The target is bacterial ribose 5-phosphate isomerase B: MAIASDHTGIKLRQLLTTFLRGRGLAVDDLGTDGPDPVDYPDVAASVARAVARGEADAGIVIDGAGIGSAIAANKIRGVRAVMANTETIARYSREHNGANVLTLGATLLSPDEAKAIVTTWLTTPMKEPRYIRRLAKIRDLEEG

The starting design is a 64-residue minibinder: NYLLRKFRRLMREFKASDEEKDLELTNSLHSQLVEVIDELEEYDSSEEAKEVVSDFKQLRPRPI

Folding the sequences together gives this model.
Amino acid sequence: MAIASDHTGIKLRQLLTTFLRGRGLAVDDLGTDGPDPVDYPDVAASVARAVARGEADAGIVIDGAGIGSAIAANKIRGVRAVMANTETIARYSREHNGANVLTLGATLLSPDEAKAIVTTWLTTPMKEPRYIRRLAKIRDLEEG
Amino acid sequence: NYLLRKFRRLMREFKASDEEKDLELTNSLHSQLVEVIDELEEYDSSEEAKEVVSDFKQLRPRPI
């Protein structure tokens, strides 16, 4: 899986990366690592492209609130990004909507909340196989 | 290629069974699609098979 953050999300990204690797997951940490500000669309695109190319099976992007990164990631063909700052939203996005990129707000979440959200999001299966047809319709929208 | 043709047939039947709201058939066809994808991934190294496997996995995110 892939993970990235802007400058506001560095600490939370590092914590989540350690947490997920401690659970045995292969995590590709795409930065940023420096204190200098970065543009959230570039960060979101790096993760979204990795997911779209099949290089990662899931992606996580952290910015201040998670909103802009979800907007930007959803411009990448094949990506279904969701901003999920609660476990309920994270679970629903996997159960019903086949989300493959999760965005989080570093300014909105404690470390424990973020761990719970990410765990729920990664471990929740699609609730019904019939939803695959709806996801194919979303993909058709990307192709014009 | 037998496996690629089987996948395409099952995909058509899966979509049709969902449109008709035949839940039992839809679930059965989904299980068969998963099996064919696993066979394609294991036994067919062609670029077409890799694309089919990748595309299906994108439509069905799995728990990690």

The site centres on a target helix that presents hydrophobic P129, I132, L135 and A136 among the arginines R130, R133, R134 and R139. The binder lays F14 and L59 against the hydrophobic part and meets the arginines with D18, E19 and D55. Its third helix reaches target A52 and R80, and its C-terminal tail runs past target G98 to L122, T123 and P125. All structures and effects on binding here are computational judgments from a model of the complex, and none is measured.

Trial 1 is S54->H, which comes out ahead of the starting design in the prediction. The serine, in the binder's third helix, only grazes target G54. Histidine reaches far enough to hydrogen bond with the backbone of target A52 and rest against R53, probably securing this edge of the site. The variant becomes the incumbent, the best design so far and the basis for further substitutions.

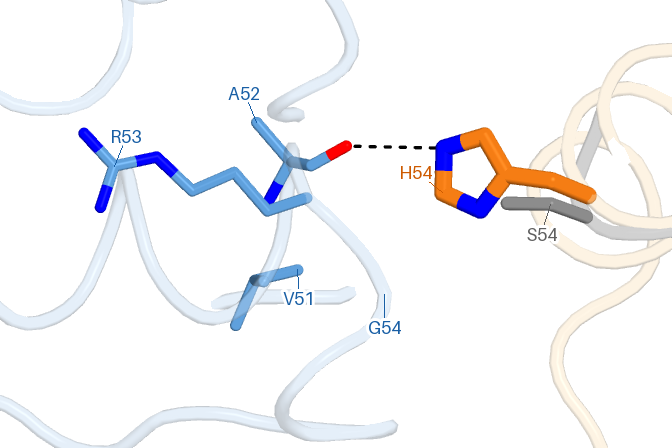
S54->H near target A52, R53 and G54, with the old side chain in gray, the new one in orange and target residues in blue. Only one of the repeated predictions is pictured each time, with dashes for its possible hydrogen bonds; the text follows the consensus of the predictions, so the two can differ.

Trial 2 makes H54->I, and predicted affinity is lower. Isoleucine has no side-chain group that can hydrogen bond to target A52, and it merely brushes A52, R53 and G54. The position seems to reward polar reach more than hydrophobic bulk, so H54 stays.

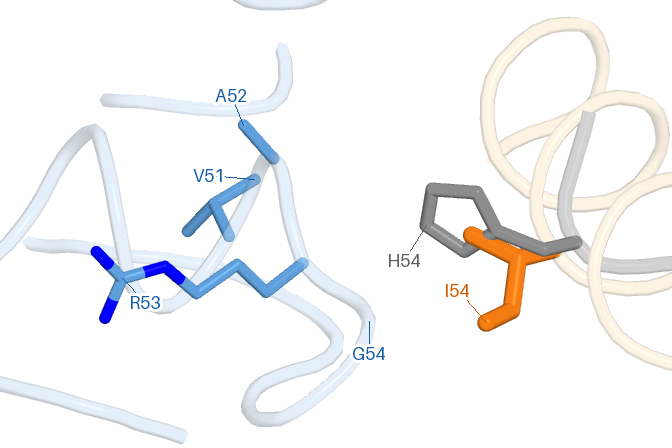
H54->I beside target A52, R53 and G54.

With F14->L in trial 3, computed binding goes down sharply. The phenylalanine, on the first helix, covers target P129 and I132. Leucine keeps the hydrophobicity but gives up the broad, flat ring, which may be what that surface needs. The model can no longer place the binder reliably, so there are no new contacts to compare.

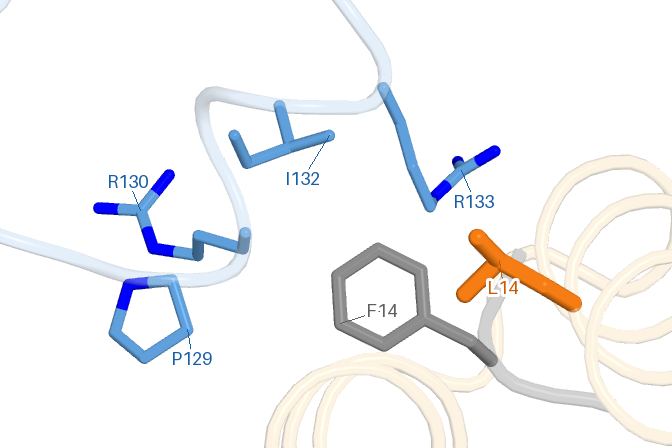
F14->L with target P129, R130, I132 and R133.

Trial 4, I64->Q, falls far behind in the prediction. The binder's terminal isoleucine nestles against target L25 and L122 and makes a backbone-to-backbone hydrogen bond with L122. Glutamine could make the same backbone bond, so the likelier problem is a polar amide next to two leucines. No dependable binding mode emerges.

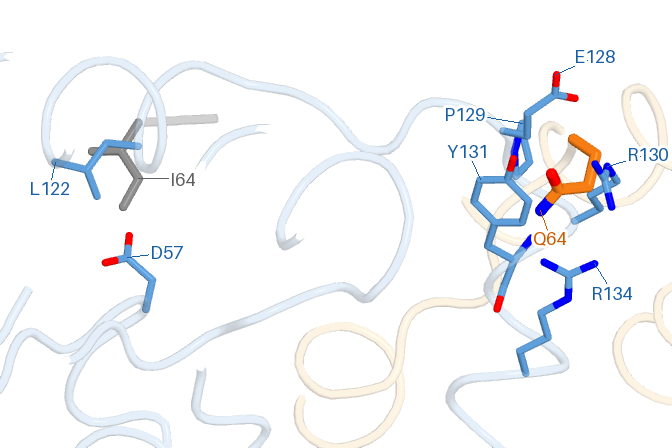
I64->Q, with the variant laid onto the earlier design's pose, among target residues including D57 and L122.

In trial 5, T26->F lowers predicted affinity. The threonine, on the second helix, touches target R130, while the ring spreads over P129, R130 and R133. Its neighbours rearrange: binder F14 moves from target P129 to R133, binder K15 leaves R133 for A136 and a salt bridge with D140, and binder D18 loses its contact with R130. These exchanges do not clearly explain the loss, but a wider footprint is evidently not enough.

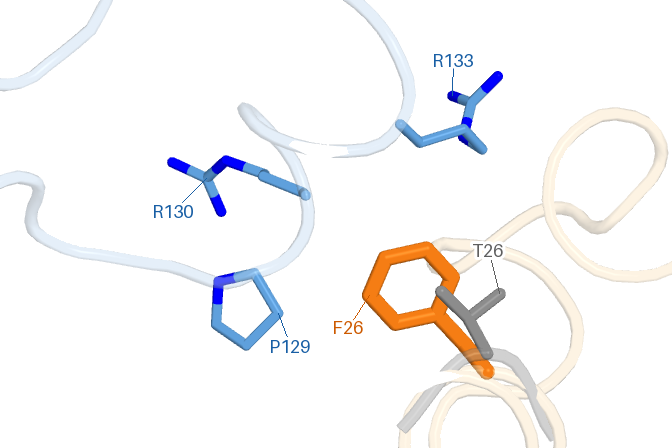
T26->F near target P129, R130 and R133, with the old binder laid onto the new pose.

Trial 6 tries P63->L, and computed binding drops steeply. Proline sits against target T123 and P125 and restricts the backbone just before I64. Leucine is larger and more flexible, and either property could unsettle the tail, though the resulting complex is too uncertain to say which.

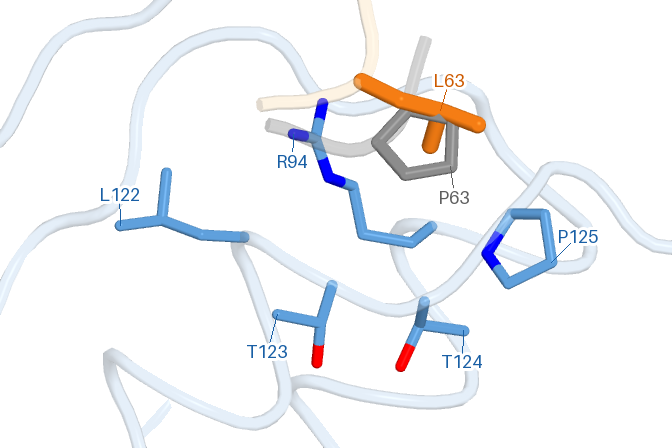
P63->L beside target T123, T124 and P125.

For L59->R in trial 7, predicted affinity is much lower. In the incumbent this third-helix leucine lies against target I132, L135, A136 and R139. Arginine brings a charge to a largely hydrophobic patch already bordered by positive residues, a plausible reason why the model finds no convincing placement.

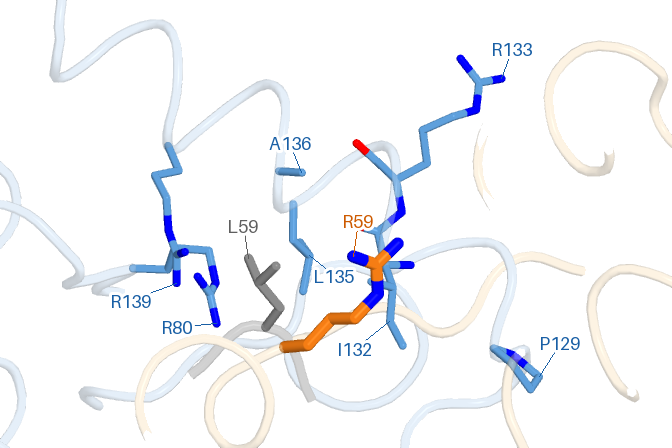
L59->R, with the variant laid onto the earlier design's pose, near target I132, L135, A136 and R139.

Trial 8 is L59->V, which also comes out far behind in the prediction, with the docking left unresolved. Valine is hydrophobic, so charge cannot be the whole story here. It is shorter than leucine and less suited to a helix, and may fail to span target I132, L135 and A136.

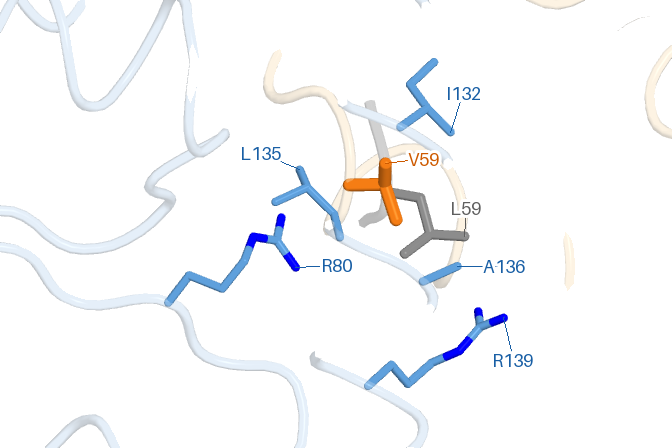
L59->V facing target I132, L135, A136 and R139.

L59->Y, in trial 9, sends computed binding far down as well. Tyrosine offers plenty of surface, but its rigid ring and hydroxyl yield no trustworthy arrangement on the target. With charged, smaller and larger replacements all faring badly, the patch around target I132 and L135 appears to select for leucine's particular shape.

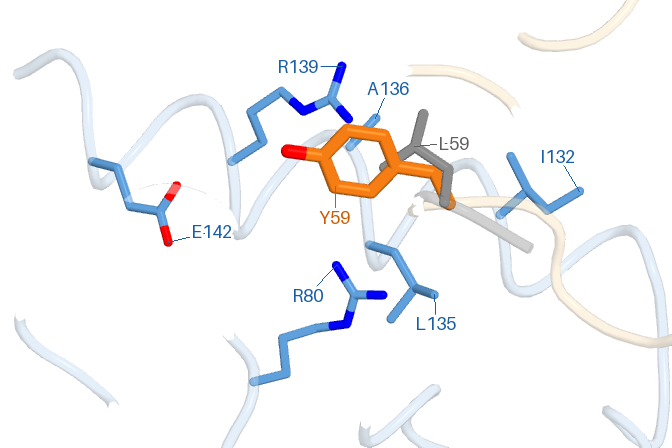
L59->Y, with the variant laid onto the earlier design's pose, near target I132, L135, A136 and R139.

Trial 10 makes F14->M, and predicted affinity is far lower. Methionine is long, nonpolar and adaptable, yet as with leucine the binder's position becomes uncertain. That strengthens the inference that target P129 and I132 need more than generic hydrophobic contact.

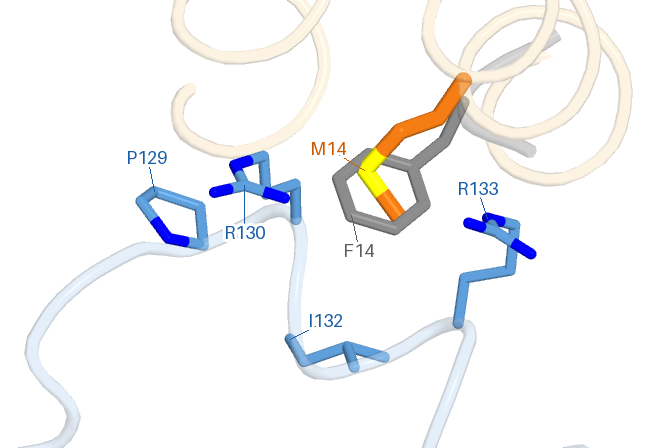
F14->M with target P129, R130, I132 and R133.

In trial 11, D18->S leaves computed binding essentially unchanged. The loop aspartate contacts target R130 and R133 and forms a salt bridge with R133. Serine keeps both contacts and hydrogen bonds to the backbone of R130, although the salt bridge goes, as does the one from binder E19 to R133. The new bond may compensate, or these bridges may contribute little. The incumbent keeps D18.

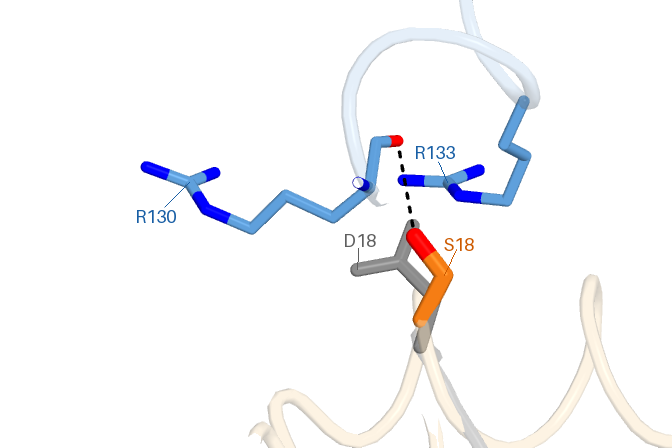
D18->S beside target R130 and R133.

Trial 12 combines K15->E + L23->K and lands far behind in the prediction. K15, on the first helix, leans on target R133, and L23, on the second, just skims R130. An acid near R133 looks attractive on paper, whereas a lysine near R130 risks repulsion. With both changed at once and no reliable structure, neither can be singled out.

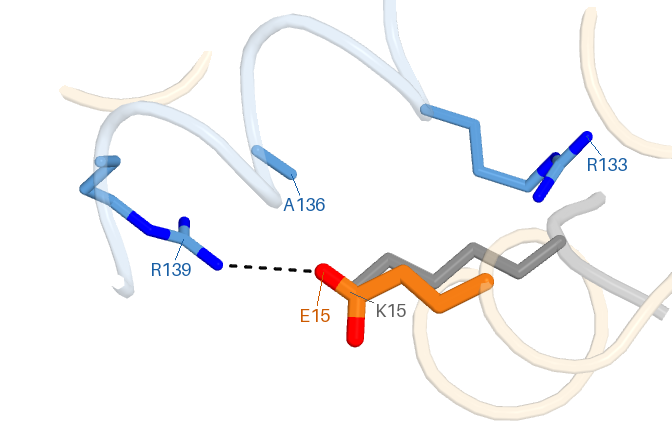
K15->E near target R133, A136 and R139.

With F14->W in trial 13, predicted affinity is lower, though the drop is less severe than for leucine or methionine. The model again cannot settle on how the binder sits. An aromatic ring may preserve some of what phenylalanine offers target P129 and I132, with the larger indole fitting less well.

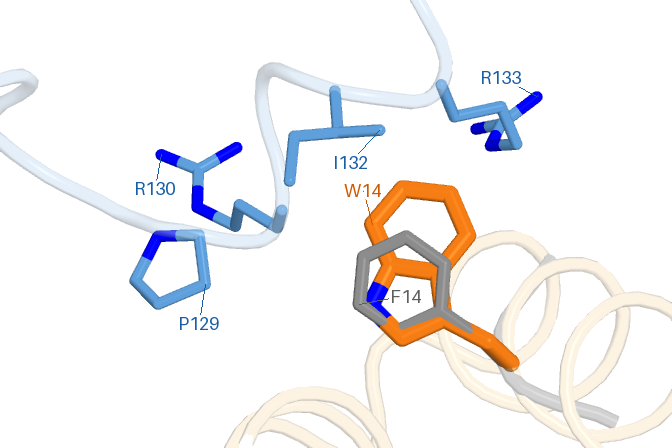
F14->W, with the variant laid onto the earlier design's pose, near target P129, I132 and R133.

Trial 14 is E19->D + F56->W, and computed binding goes up by a large margin. In the loop, E19 contacts and pairs with target R133, whereas the shorter D19 lies against R130 and forms salt bridges with both R133 and R134. In the third helix, F56 hardly reaches target I132, and W56 makes proper contact with it. Binder F14 also shifts from target P129 to R133, binder K15 trades its packing on R133 for a backbone hydrogen bond to it and contact with A136, and binder D18 comes away from R130.

Much of that shift also accompanies T26->F, so it is unlikely to explain the gain by itself. Better charge pairing and fuller cover of I132 are both plausible causes, and the trial cannot separate them. Both substitutions join H54 in the new incumbent.

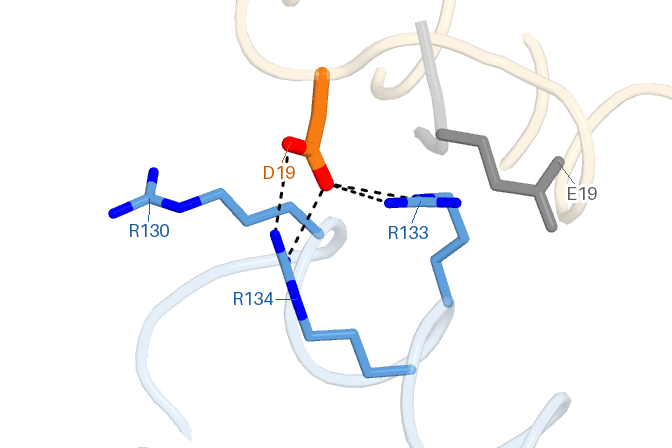
E19->D among target R130, R133 and R134, with the old binder laid onto the new pose.

R60->N, in trial 15, comes out ahead in the prediction. The arginine, at the start of the tail, touches target M126 and I132. Asparagine keeps only I132, and binder P61 loses its contact with target N100, so the contacts do not account for the gain. Removing a positive charge near an arginine-rich surface may help, as may asparagine's aptitude for the turn at the end of a helix. N60 is carried forward.

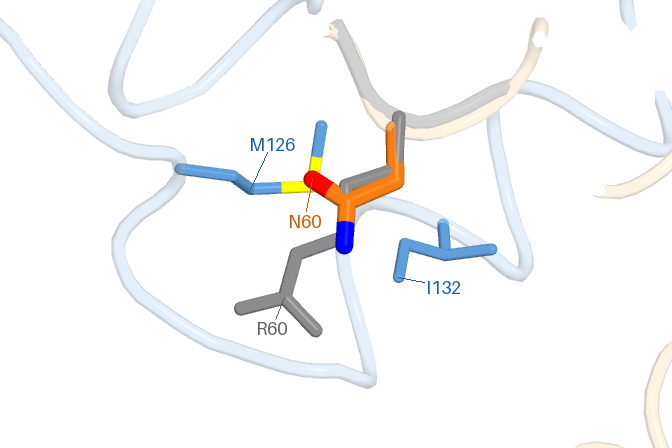
R60->N beside target M126 and I132.

Trial 16 pairs F14->R + R62->D, and predicted affinity is much lower, with no credible docked structure. F14 now rests on target I132 and R133, while R62 in the tail only glances off R94 and L122. Given the other substitutions at 14, losing the ring and putting a charge beside R133 is the natural suspect, but the effect of D62 is not isolated.

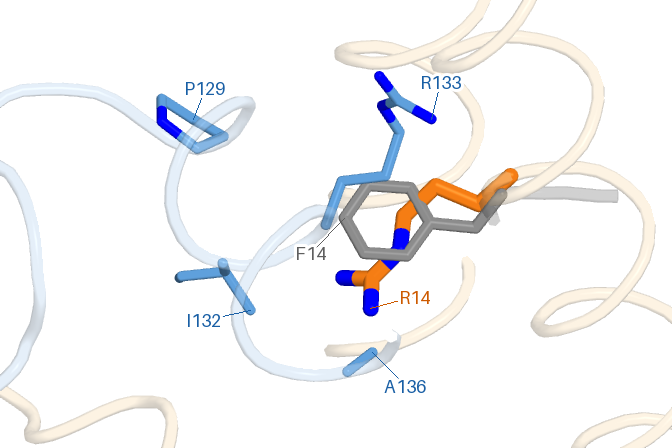
F14->R, with the variant laid onto the earlier design's pose, near target P129, I132, R133 and A136.

In trial 17, P61->Y + P63->V brings computed binding down. P61 touches target G98, while tyrosine extends over R94, G98, P125 and M126 and hydrogen bonds to the backbone of R94, T124, P125 and M126. V63 keeps the proline's contacts with target T123 and P125. Elsewhere, binder D19 gains a salt bridge with target R130 and binder L59 touches R139, but binder Q58 loses its bond to target V51, and binder I64 trades target D57 for L25. The richer contacts do not explain the outcome; removing both prolines may cost the tail its preformed shape.

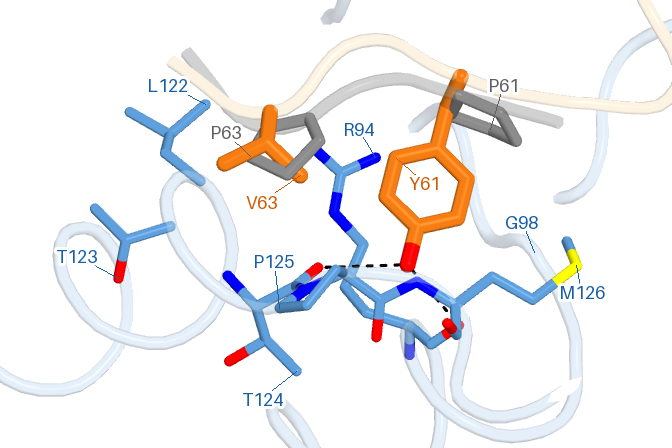
P61->Y + P63->V along target R94, G98, T123, T124, P125 and M126.

Trial 18, Q58->N, makes no real difference to predicted affinity. The third-helix glutamine hydrogen bonds to target R139 and the backbone of V51 and A52, touches G78, and bonds to R80 through its own backbone. The shorter asparagine gives up V51 and A52, keeps the rest, and adds hydrogen bonds to R80 and the backbone of G78. Either amide seems able to find partners here, and Q58 remains.

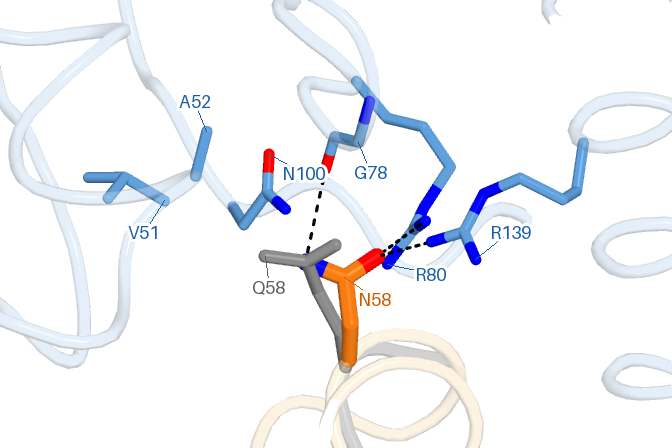
Q58->N among target V51, A52, G78, R80 and R139.

Trial 19 makes P61->L, which comes out far behind in the prediction. Leucine adds target N100 and M126 to the proline's contact with G98, but binder W56 comes off target I132 and binder Q58 off G78. As with tyrosine, a larger residue at 61 touches more of the target without benefit. Proline probably holds the tail in a shape that lets the neighbouring helix seat properly.

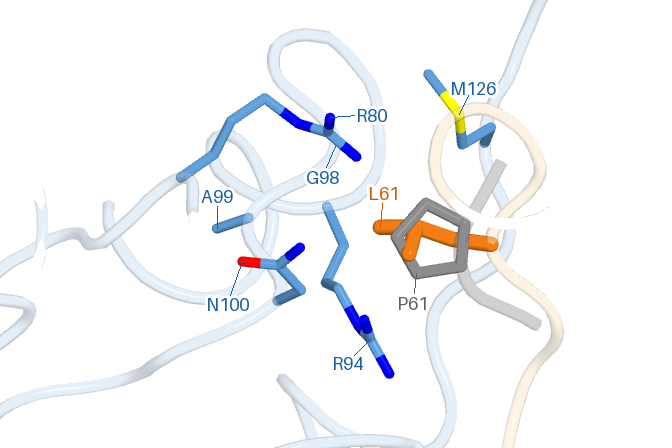
P61->L near target G98, N100 and M126.

The best design overall is the incumbent from trial 15. It carries E19->D + S54->H + F56->W + R60->N, has a confidently modelled interface, and is far ahead of the start in predicted affinity: NYLLRKFRRLMREFKASDDEKDLELTNSLHSQLVEVIDELEEYDSSEEAKEVVHDWKQLNPRPI

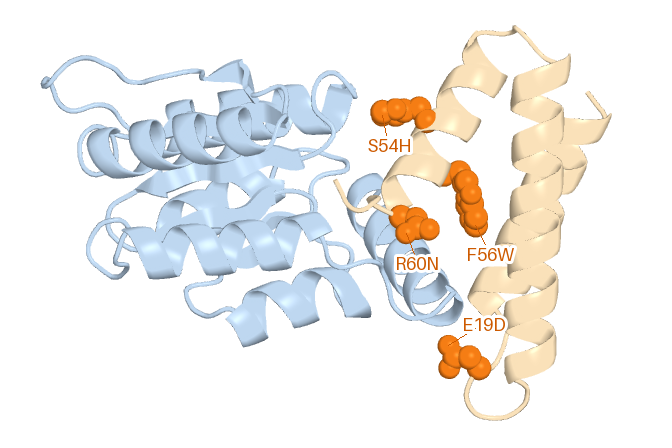
The whole final complex, with the target in pale blue, the binder in pale orange and side chains that differ from the start as orange spheres.

The predictions favor, above all, closely fitted hydrophobic cover of target I132 and its neighbours. That means phenylalanine at binder position 14 and leucine at 59, where even conservative replacements fare badly. They also favor tryptophan at 56 against I132 together with aspartate at 19 between target R133 and R134, although these are supported only as a pair. Toward target A52 and R80, hydrogen-bonding side chains suit the surface: histidine at 54 and either amide at 58. Position 18 tolerates serine in place of its acid.

In the tail, the predictions favor asparagine over arginine at 60, prolines at 61 and 63, and a hydrophobic isoleucine at 64 against target L122. They argue against charged or polar groups at the hydrophobic anchors, and against adding bulk at 26 or 61 simply to touch more of the target.